# Substitutions in a minibinder against a DUF551 domain-containing protein

The target is a DUF551 domain-containing protein from Brucella pseudogrignonensis.

Target sequence: MSSWQRMETAPLDGTEVDLWTNFGRITGCAFTHHHWLNGEPVGEMGWFDERFDGGMPPVPTHWMLPPAPPEDM

Starting binder: SEILRKILENIDIVIPLLEEVINKVKTGEEEHPRILVILGGLPMAIKIDEDNNLKVYIASPDEKVPVTIPFSEVKNLSTEELKRKFIEKFIEAQ

Here is the predicted structure of the unmutated complex.
Amino acid sequence: MSSWQRMETAPLDGTEVDLWTNFGRITGCAFTHHHWLNGEPVGEMGWFDERFDGGMPPVPTHWMLPPAPPEDM
Amino acid sequence: SEILRKILENIDIVIPLLEEVINKVKTGEEEHPRILVILGGLPMAIKIDEDNNLKVYIASPDEKVPVTIPFSEVKNLSTEELKRKFIEKFIEAQ
């Protein structure tokens, strides 16, 4: 069974994970670039949640892999 | 300030991002474009807001510094004029 791990072990290769943050659980996160200009990445990679609107970004403390899809599919 | 120093160190990356959102509005591609980026460890949001202002938000643990400039004041500036205007407004917002 999956369990929360501290961020020090979080995948940095773009693997999709759930994050536990000061705003609770956020799904669909990955360590990625967040903007491209003329086909080139701009800025640094990070856990920046694109759903926030310029406020304080979520602060992740733990991660886990998302649960597997239901087996009856 | 530490945020000012980091912005100045990255200014030649910031200005093209400002031009990108300005140009999207000028060409009609988008009315309220928004860019999210991390520069110097600082999460930033660059956008044209609902009131037609260029807004630059910089989030850090210790301070947030919104820079707000009416779109009418930036829409026809050259790259160098935009750089000077942005730096001026950023310093005023300190």
């Amino acid at each position: 069974m999956s369990s929360w791990q501290r961020m020090e072990t979080a995948p940095l290769d773009g693997t999709e994970v759930d994050l536990w943050t000061n705003f609770g659980r956020i799904t669909g996160c990955a360590f990625t670039h967040h903007h491209w200009l003329n086909g080139e990445p701009v800025g640094e990679m990070g856990w920046f949640d694109e759903r926030f609107d310029g406020g304080m970004p979520p602060v992740p403390t733990h991660w886990m892999l998302p649960p597997a899809p239901p087996e009856d599919m | 300030s530490e945020i000012l120093r980091k912005i100045l160190e990255n200014i030649d990356i910031v200005i093209p991002l400002l031009e990108e959102v300005i140009n999207k509005v000028k060409t009609g591609e988008e009315e309220h474009p928004r860019i999210l980026v991390i520069l110097g460890g600082l999460p930033m949001a660059i956008k044209i807001d609902e009131d037609n202002n260029l807004k630059v938000y910089i989030a850090s643990p210790d301070e947030k510094v919104p820079v707000t400039i009416p779109f009418s004041e930036v829409k026809n500036l050259s790259t160098e004029e935009l750089k000077r205007k942005f730096i001026e407004k950023f310093i005023e917002a300190q």

Every structure and binding outcome described here is a computed prediction rather than a measurement.

## Round 1: isoleucine in place of Lys47

What does isoleucine do at binder position 47, on strand 2? By the score, the variant is level with the template, the best design so far, which stays unchanged. Lysine forms a salt bridge with target Asp53, whereas uncharged isoleucine finds no lasting partner. That bridge appears dispensable here.

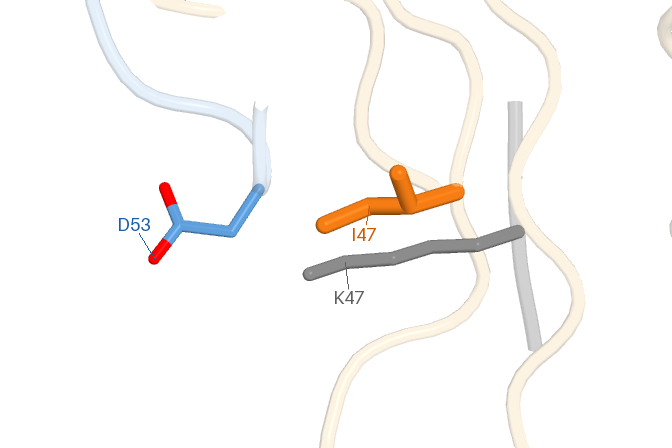
Isoleucine (orange) in place of binder Lys47 (gray), with target Asp53 (blue). Only one of the repeated predictions is pictured each time, with dashes for its possible hydrogen bonds; the description keeps to bonds found in a majority of the models.

## Round 2: tyrosine in place of Pro16, asparagine in place of Ile38

How does the binder fare with tyrosine in helix 1 and asparagine in strand 1? It is far inferior by the score, with no reliable placement on the target. Binder Pro16 only grazes target Leu37, but binder Ile38 pairs backbones with target Glu44 and rests against Glu44, Gly46 and Phe48. Polar asparagine may disrupt that packing, though neither substitution is tested alone.

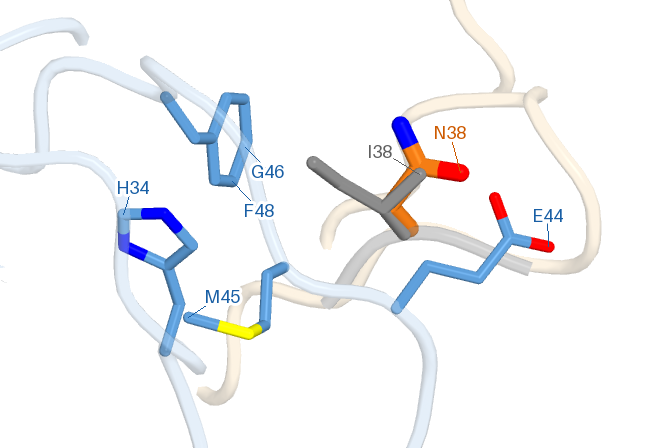
Asparagine in place of binder Ile38, overlaid on the earlier pose, near target Glu44, Gly46 and Phe48.

## Round 3: histidine in place of Pro43

What follows from histidine on strand 2? This design is superior by the score and becomes the template. Proline lies against target Phe48 and Pro57. Histidine keeps the Pro57 contact, while binder Ala59 gains one with target Met56. Replacing proline frees a backbone NH and may let the strand settle differently, but the contacts alone do not explain the gain.

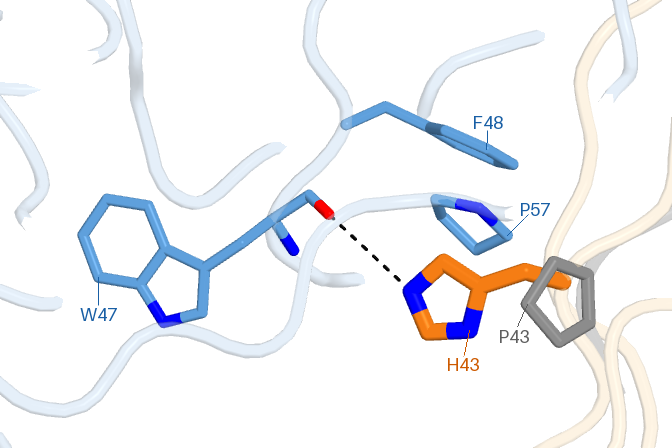
Histidine in place of binder Pro43, with target Trp47, Phe48 and Pro57.

## Round 4: methionine in place of Leu39, alanine in place of Lys47

Do methionine on strand 1 and alanine on strand 2 suit the binder? The pair is far inferior by the score and yields no dependable complex. Binder Leu39 only brushes target Gly43 and Glu44. Alanine cannot bridge to target Asp53, but round 1 tolerates that loss, so the cause remains unclear.

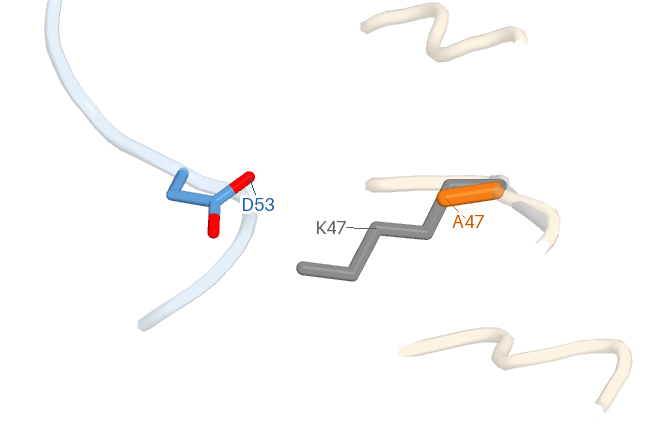
Alanine in place of binder Lys47, overlaid on the earlier pose, with target Asp53.

## Round 5: glutamate in place of Arg34, leucine in place of Ala45 and Lys47

What if strand 1 takes a glutamate and strand 2 two leucines? By the score, the result is far inferior, and its docking is uncertain. In the template, Arg34 hydrogen-bonds to the backbone of target Glu50, Ala45 skims target Gly54, and Lys47 pairs with target Asp53. Removing positive charges and adding a negative one plausibly repels this acidic loop.

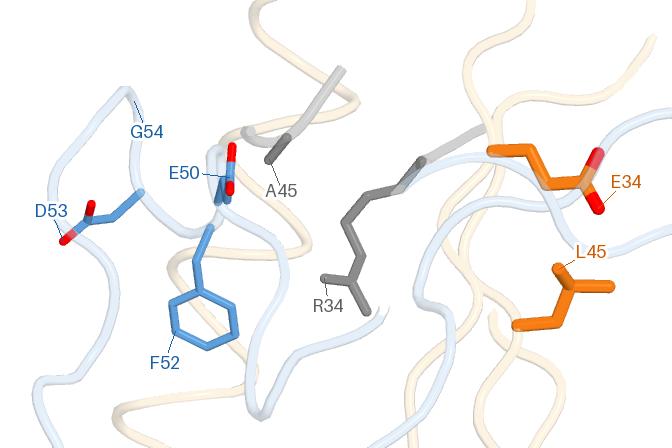
Glutamate in place of binder Arg34 and leucine in place of Ala45, with target Glu50, Phe52, Asp53 and Gly54.

## Round 6: methionine in place of Ala45

Does methionine's longer side chain matter on strand 2? The design is about equal by the score, and the template keeps alanine. Alanine hardly reaches target Gly54, while methionine leans on target Asp53. A nonpolar chain probably gains little from that charged neighbour.

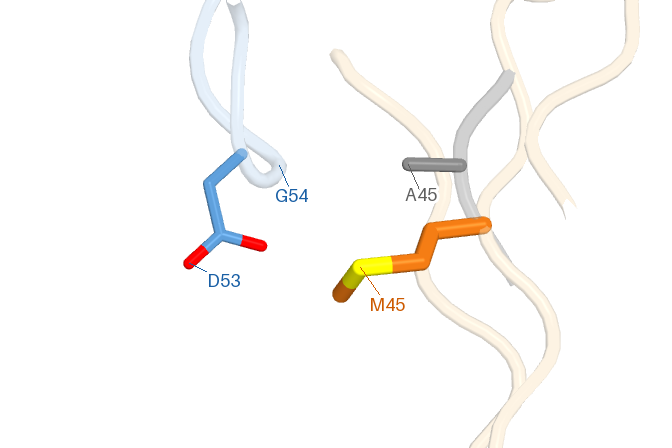
Methionine in place of binder Ala45, with target Asp53 and Gly54.

## Round 7: lysine in place of Glu20

What happens when lysine reverses a charge on helix 1? The variant is far inferior by the score and cannot be placed with confidence. Binder Glu20 hydrogen-bonds to target His35 and lies against target Leu37. Lysine's charged amine cannot accept a hydrogen bond, so the substitution probably removes an anchor.

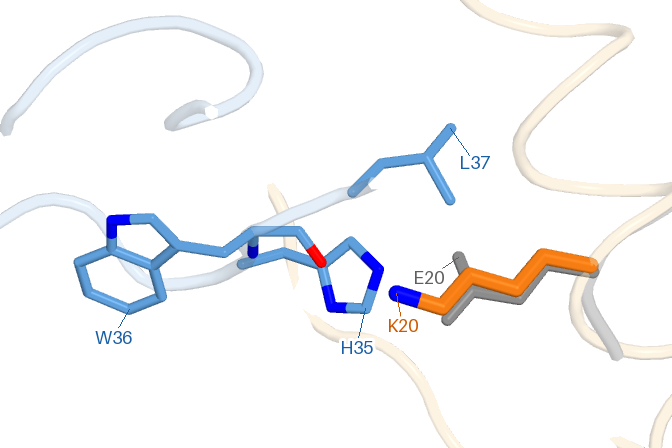
Lysine in place of binder Glu20, overlaid on the earlier pose, with target His35, Trp36 and Leu37.

## Round 8: proline in place of Leu36, methionine in place of Ala45

How does proline on strand 1 combine with methionine on strand 2? Together they are superior by the score, and both enter the template. Leucine contacts target Glu50, whereas proline nestles among target His34, Phe48 and Glu50. Methionine reaches target Phe52, and binder Ala59 leaves target Met56.

Because methionine alone changes little in round 6, the gain seems to need proline. Its compact ring may fit well against the target's aromatic rings.

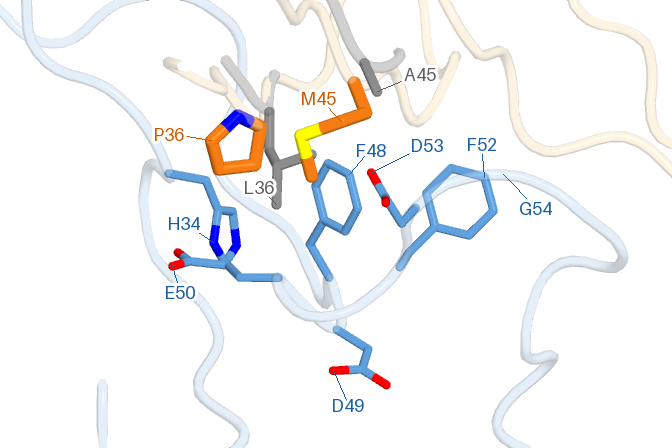
Proline in place of binder Leu36 and methionine in place of Ala45, near target His34, Phe48, Glu50 and Phe52.

## Round 9: histidine in place of Pro36, arginine in place of Glu63

What comes of histidine on strand 1 and arginine in a loop? By the score, this design is inferior. Histidine meets target His34 and Phe52 but gives up Phe48 and Glu50. Binder Ile38 and His43 also lose target Phe48, and binder Arg34 loses its bond to target Glu50. Arginine, like glutamate, only grazes target Met56. Disturbed packing around strand 1 is a possible cause, although arginine may contribute.

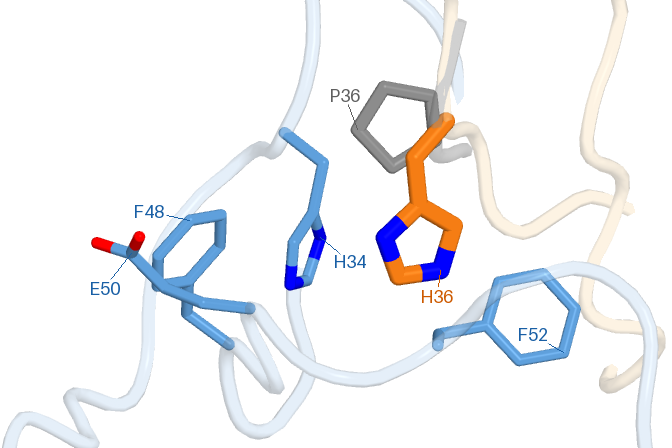
Histidine in place of binder Pro36, with target His34, Phe48, Glu50 and Phe52.

## Round 10: glutamine in place of Met44, arginine in place of Glu63

And if the loop arginine accompanies glutamine on strand 2? The combination is far inferior by the score, leaving no trustworthy pose. Binder Met44 and Glu63 make only glancing contact with target Phe48 and Met56, respectively, so direct contacts explain little. An effect on the binder's own fold is possible.

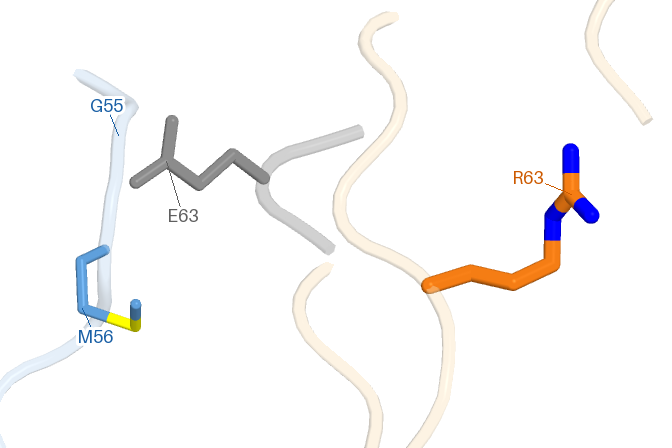
Arginine in place of binder Glu63, overlaid on the earlier pose, with target Gly55 and Met56.

## Round 11: tyrosine in place of Ile38, leucine in place of Ser60, glutamine in place of Glu63

Where does tyrosine on strand 1, with leucine and glutamine in a loop, leave the design? It is roughly level by the score, so the template stands. Tyrosine keeps the backbone pairing with target Glu44, rests against target His34, Glu44, Met45 and Gly46, and hydrogen-bonds to the target backbone at Trp47 and Phe48. Glutamine settles against target Met56, while leucine, like serine, skims target Pro57.

Other contacts form nearby, but binder Arg34 loses its bond to target Phe52, and binder Pro36 leaves target Phe48. Gains and losses may cancel.

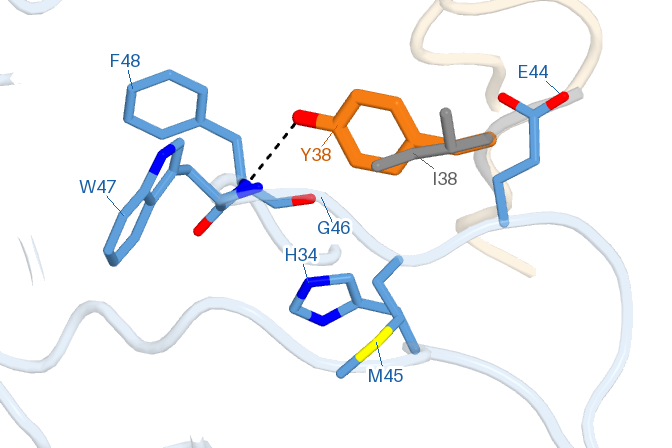
Tyrosine in place of binder Ile38, near target His34, Glu44, Trp47 and Phe48.

## Round 12: glutamate in place of Arg34, histidine in place of Pro36, tryptophan in place of His43

How do glutamate and histidine on strand 1 work with tryptophan on strand 2? The trio is inferior by the score. Arginine's bonds to the target backbone at Glu50 and Phe52 disappear, along with its salt bridge to target Asp53, and glutamate replaces none of them. Histidine retains only target Glu50, adding a bond to its backbone. Tryptophan spans target Phe48 and Pro57, apparently without making up the difference.

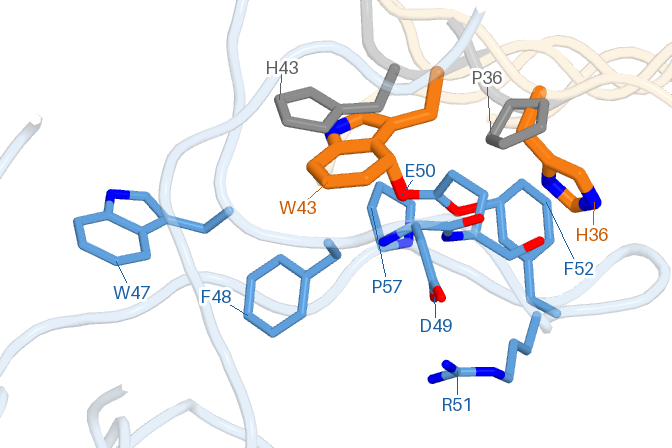
Histidine in place of binder Pro36 and tryptophan in place of His43, near target Phe48, Glu50 and Pro57.

## Round 13: arginine in place of Asn10, valine in place of Met44, leucine in place of Pro61

What about arginine on helix 1, valine on strand 2 and leucine in a loop? By the score, the design is superior, and all three join the template. Arginine comes just within reach of target Glu44, valine brushes target Phe48 as methionine does, and leucine grazes target Val59 as well as Met56. Binder Arg34 loses its bond to target Phe52.

These light contacts do not explain the gain. Charge attraction or a better-settled fold may help, but no substitution can be singled out.

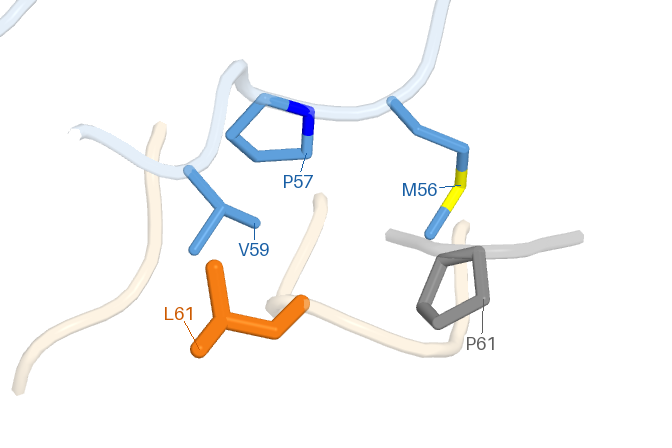
Leucine in place of binder Pro61, with the earlier binder overlaid on the new pose, near target Met56, Pro57 and Val59.

## Round 14: alanine in place of Pro36, glutamine in place of Lys64

How does the binder respond to alanine on strand 1 and glutamine on strand 4? It is inferior by the score. Alanine touches target Asp49 and Glu50 but misses His34 and Phe48. Glutamine keeps lysine's bond to the backbone of target Gly54 but loses target Met56. Despite new contacts elsewhere, binder Ile38 and Met45 leave target Phe48, and binder His43 releases target Trp47, suggesting a looser fit around these aromatic residues.

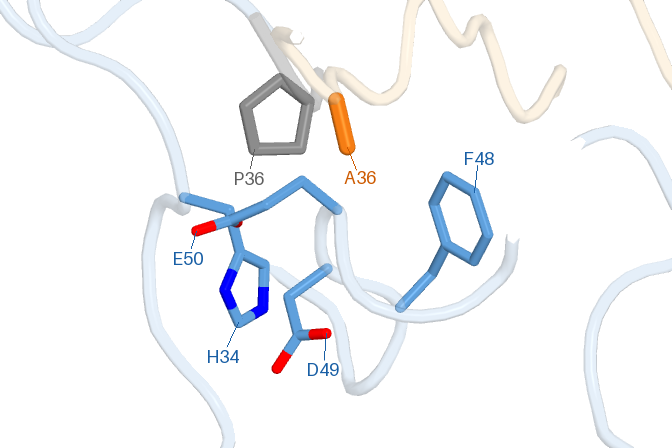
Alanine in place of binder Pro36, with target His34, Phe48, Asp49 and Glu50.

## Round 15: threonine in place of Ile35, tyrosine in place of His43, histidine in place of Met45

What results from threonine on strand 1 plus tyrosine and histidine on strand 2? The variant is far inferior by the score, with no convincing docked arrangement. In the template, Ile35 contacts target His35, His43 and Met45 both contact target Phe48, and His43 bonds to the backbone of target Trp47. Added polarity and a larger ring could each upset this fit.

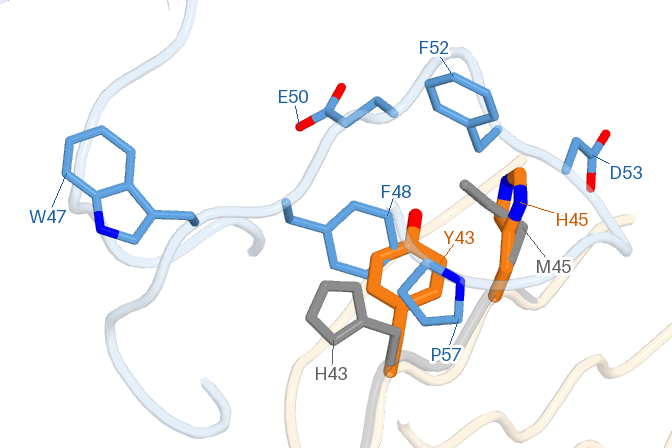
Tyrosine in place of binder His43 and histidine in place of Met45, overlaid on the earlier pose, near target Trp47, Phe48 and Pro57.

## Round 16: valine in place of Pro36

What does valine alone do on strand 1? By the score, it is inferior to proline. It contacts target Asp49 instead of His34, Phe48 and Glu50. Binder Arg34 and Val37 gain some packing, but binder Ile38 and His43 lose target Phe48, and His43 loses its bond to target Trp47. Since valine is similarly small and nonpolar, proline's ring shape or backbone restraint probably matters.

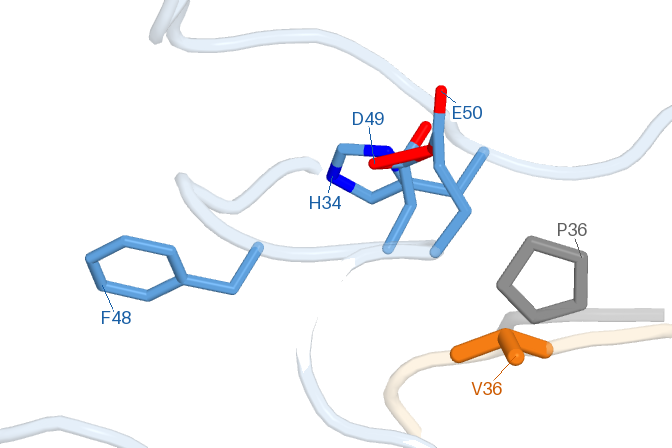
Valine in place of binder Pro36, with target His34, Phe48, Asp49 and Glu50.

## Round 17: lysine in place of Arg34, tyrosine in place of Gly41 and Val44

How does lysine on strand 1 fare with tyrosines in a loop and on strand 2? The set is far inferior by the score, and its position on the target is unresolved. Binder Gly41 bonds through its backbone to target Glu44, in a turn that may lack room for tyrosine. Lysine keeps arginine's charge but may not bridge target Glu50 and Asp53. Binder Val44 scarcely meets target Phe48, though bulk there could strain the fold.

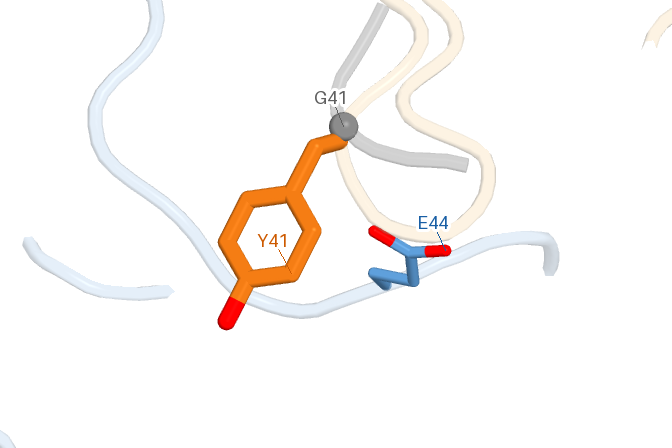
Tyrosine in place of binder Gly41, overlaid on the earlier pose, with target Glu44.

## Round 18: serine in place of Glu63

What is the effect of serine at this loop position? The design is far inferior by the score. Glutamate only brushes target Met56, and serine makes no persistent contact. However, binder Lys64 leaves target Met56, and binder His43 loses its bond to target Trp47. Glutamate may help position its neighbours, a role glutamine could fill in round 11, but the contacts hardly account for so large a drop.

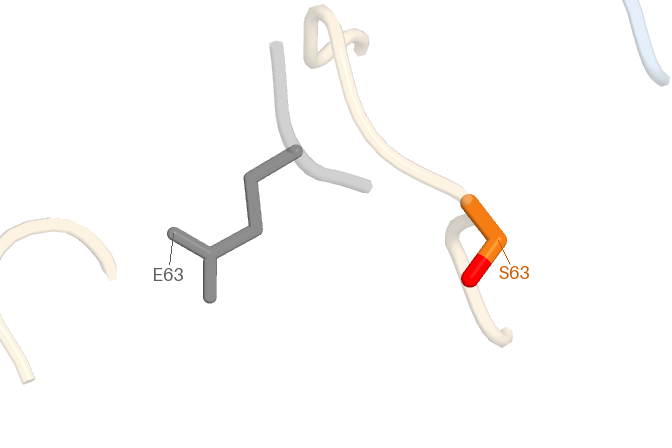
Serine in place of binder Glu63, with the earlier binder overlaid on the new pose.

## The final design and what the target wants

The best design comes from round 13. It is far superior to the start by the score, and its interface is confidently predicted. It carries the new residues Arg10, Pro36, His43, Val44, Met45 and Leu61.

Final binder: SEILRKILERIDIVIPLLEEVINKVKTGEEEHPRIPVILGGLHVMIKIDEDNNLKVYIASLDEKVPVTIPFSEVKNLSTEELKRKFIEKFIEAQ

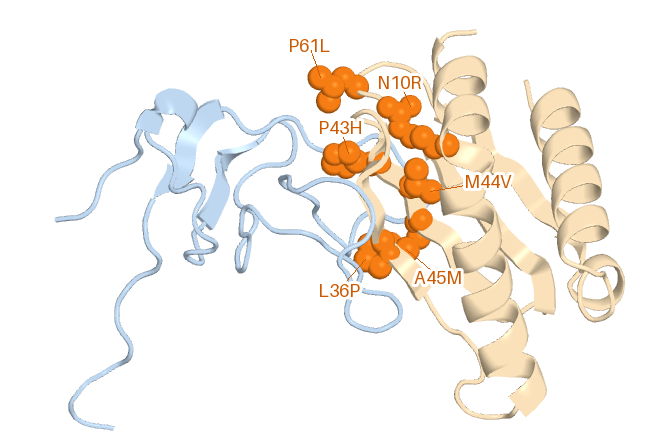
The final complex, with the target pale blue, the binder pale orange and the side chains that differ from the start as orange spheres.

The predictions favor a binder that packs around target Phe48 and hydrogen-bonds to the surrounding loops. Proline is preferred at binder position 36, with histidine at 43 and a substantial, largely nonpolar side chain at 38, whether isoleucine or, in one combination, tyrosine. The backbones of binder Ile38, Gly40 and Gly41 hold target Glu44, while nonpolar binder Leu17 and Val37 cover target Val42.

Around this centre, the predictions favor keeping binder Glu20 as a hydrogen-bond partner for target His35, positive Arg34 beside target Glu50 and Asp53, and Lys64 against target Gly54 and Met56. Binder positions 45 and 47 each tolerate a nonpolar alternative.

They disfavor lysine at binder position 20, valine at 36 and serine at 63. Less certainly, because these substitutions come with others, they also argue against glutamate at 34, histidine or alanine at 36, asparagine at 38 and a bulky ring at 41.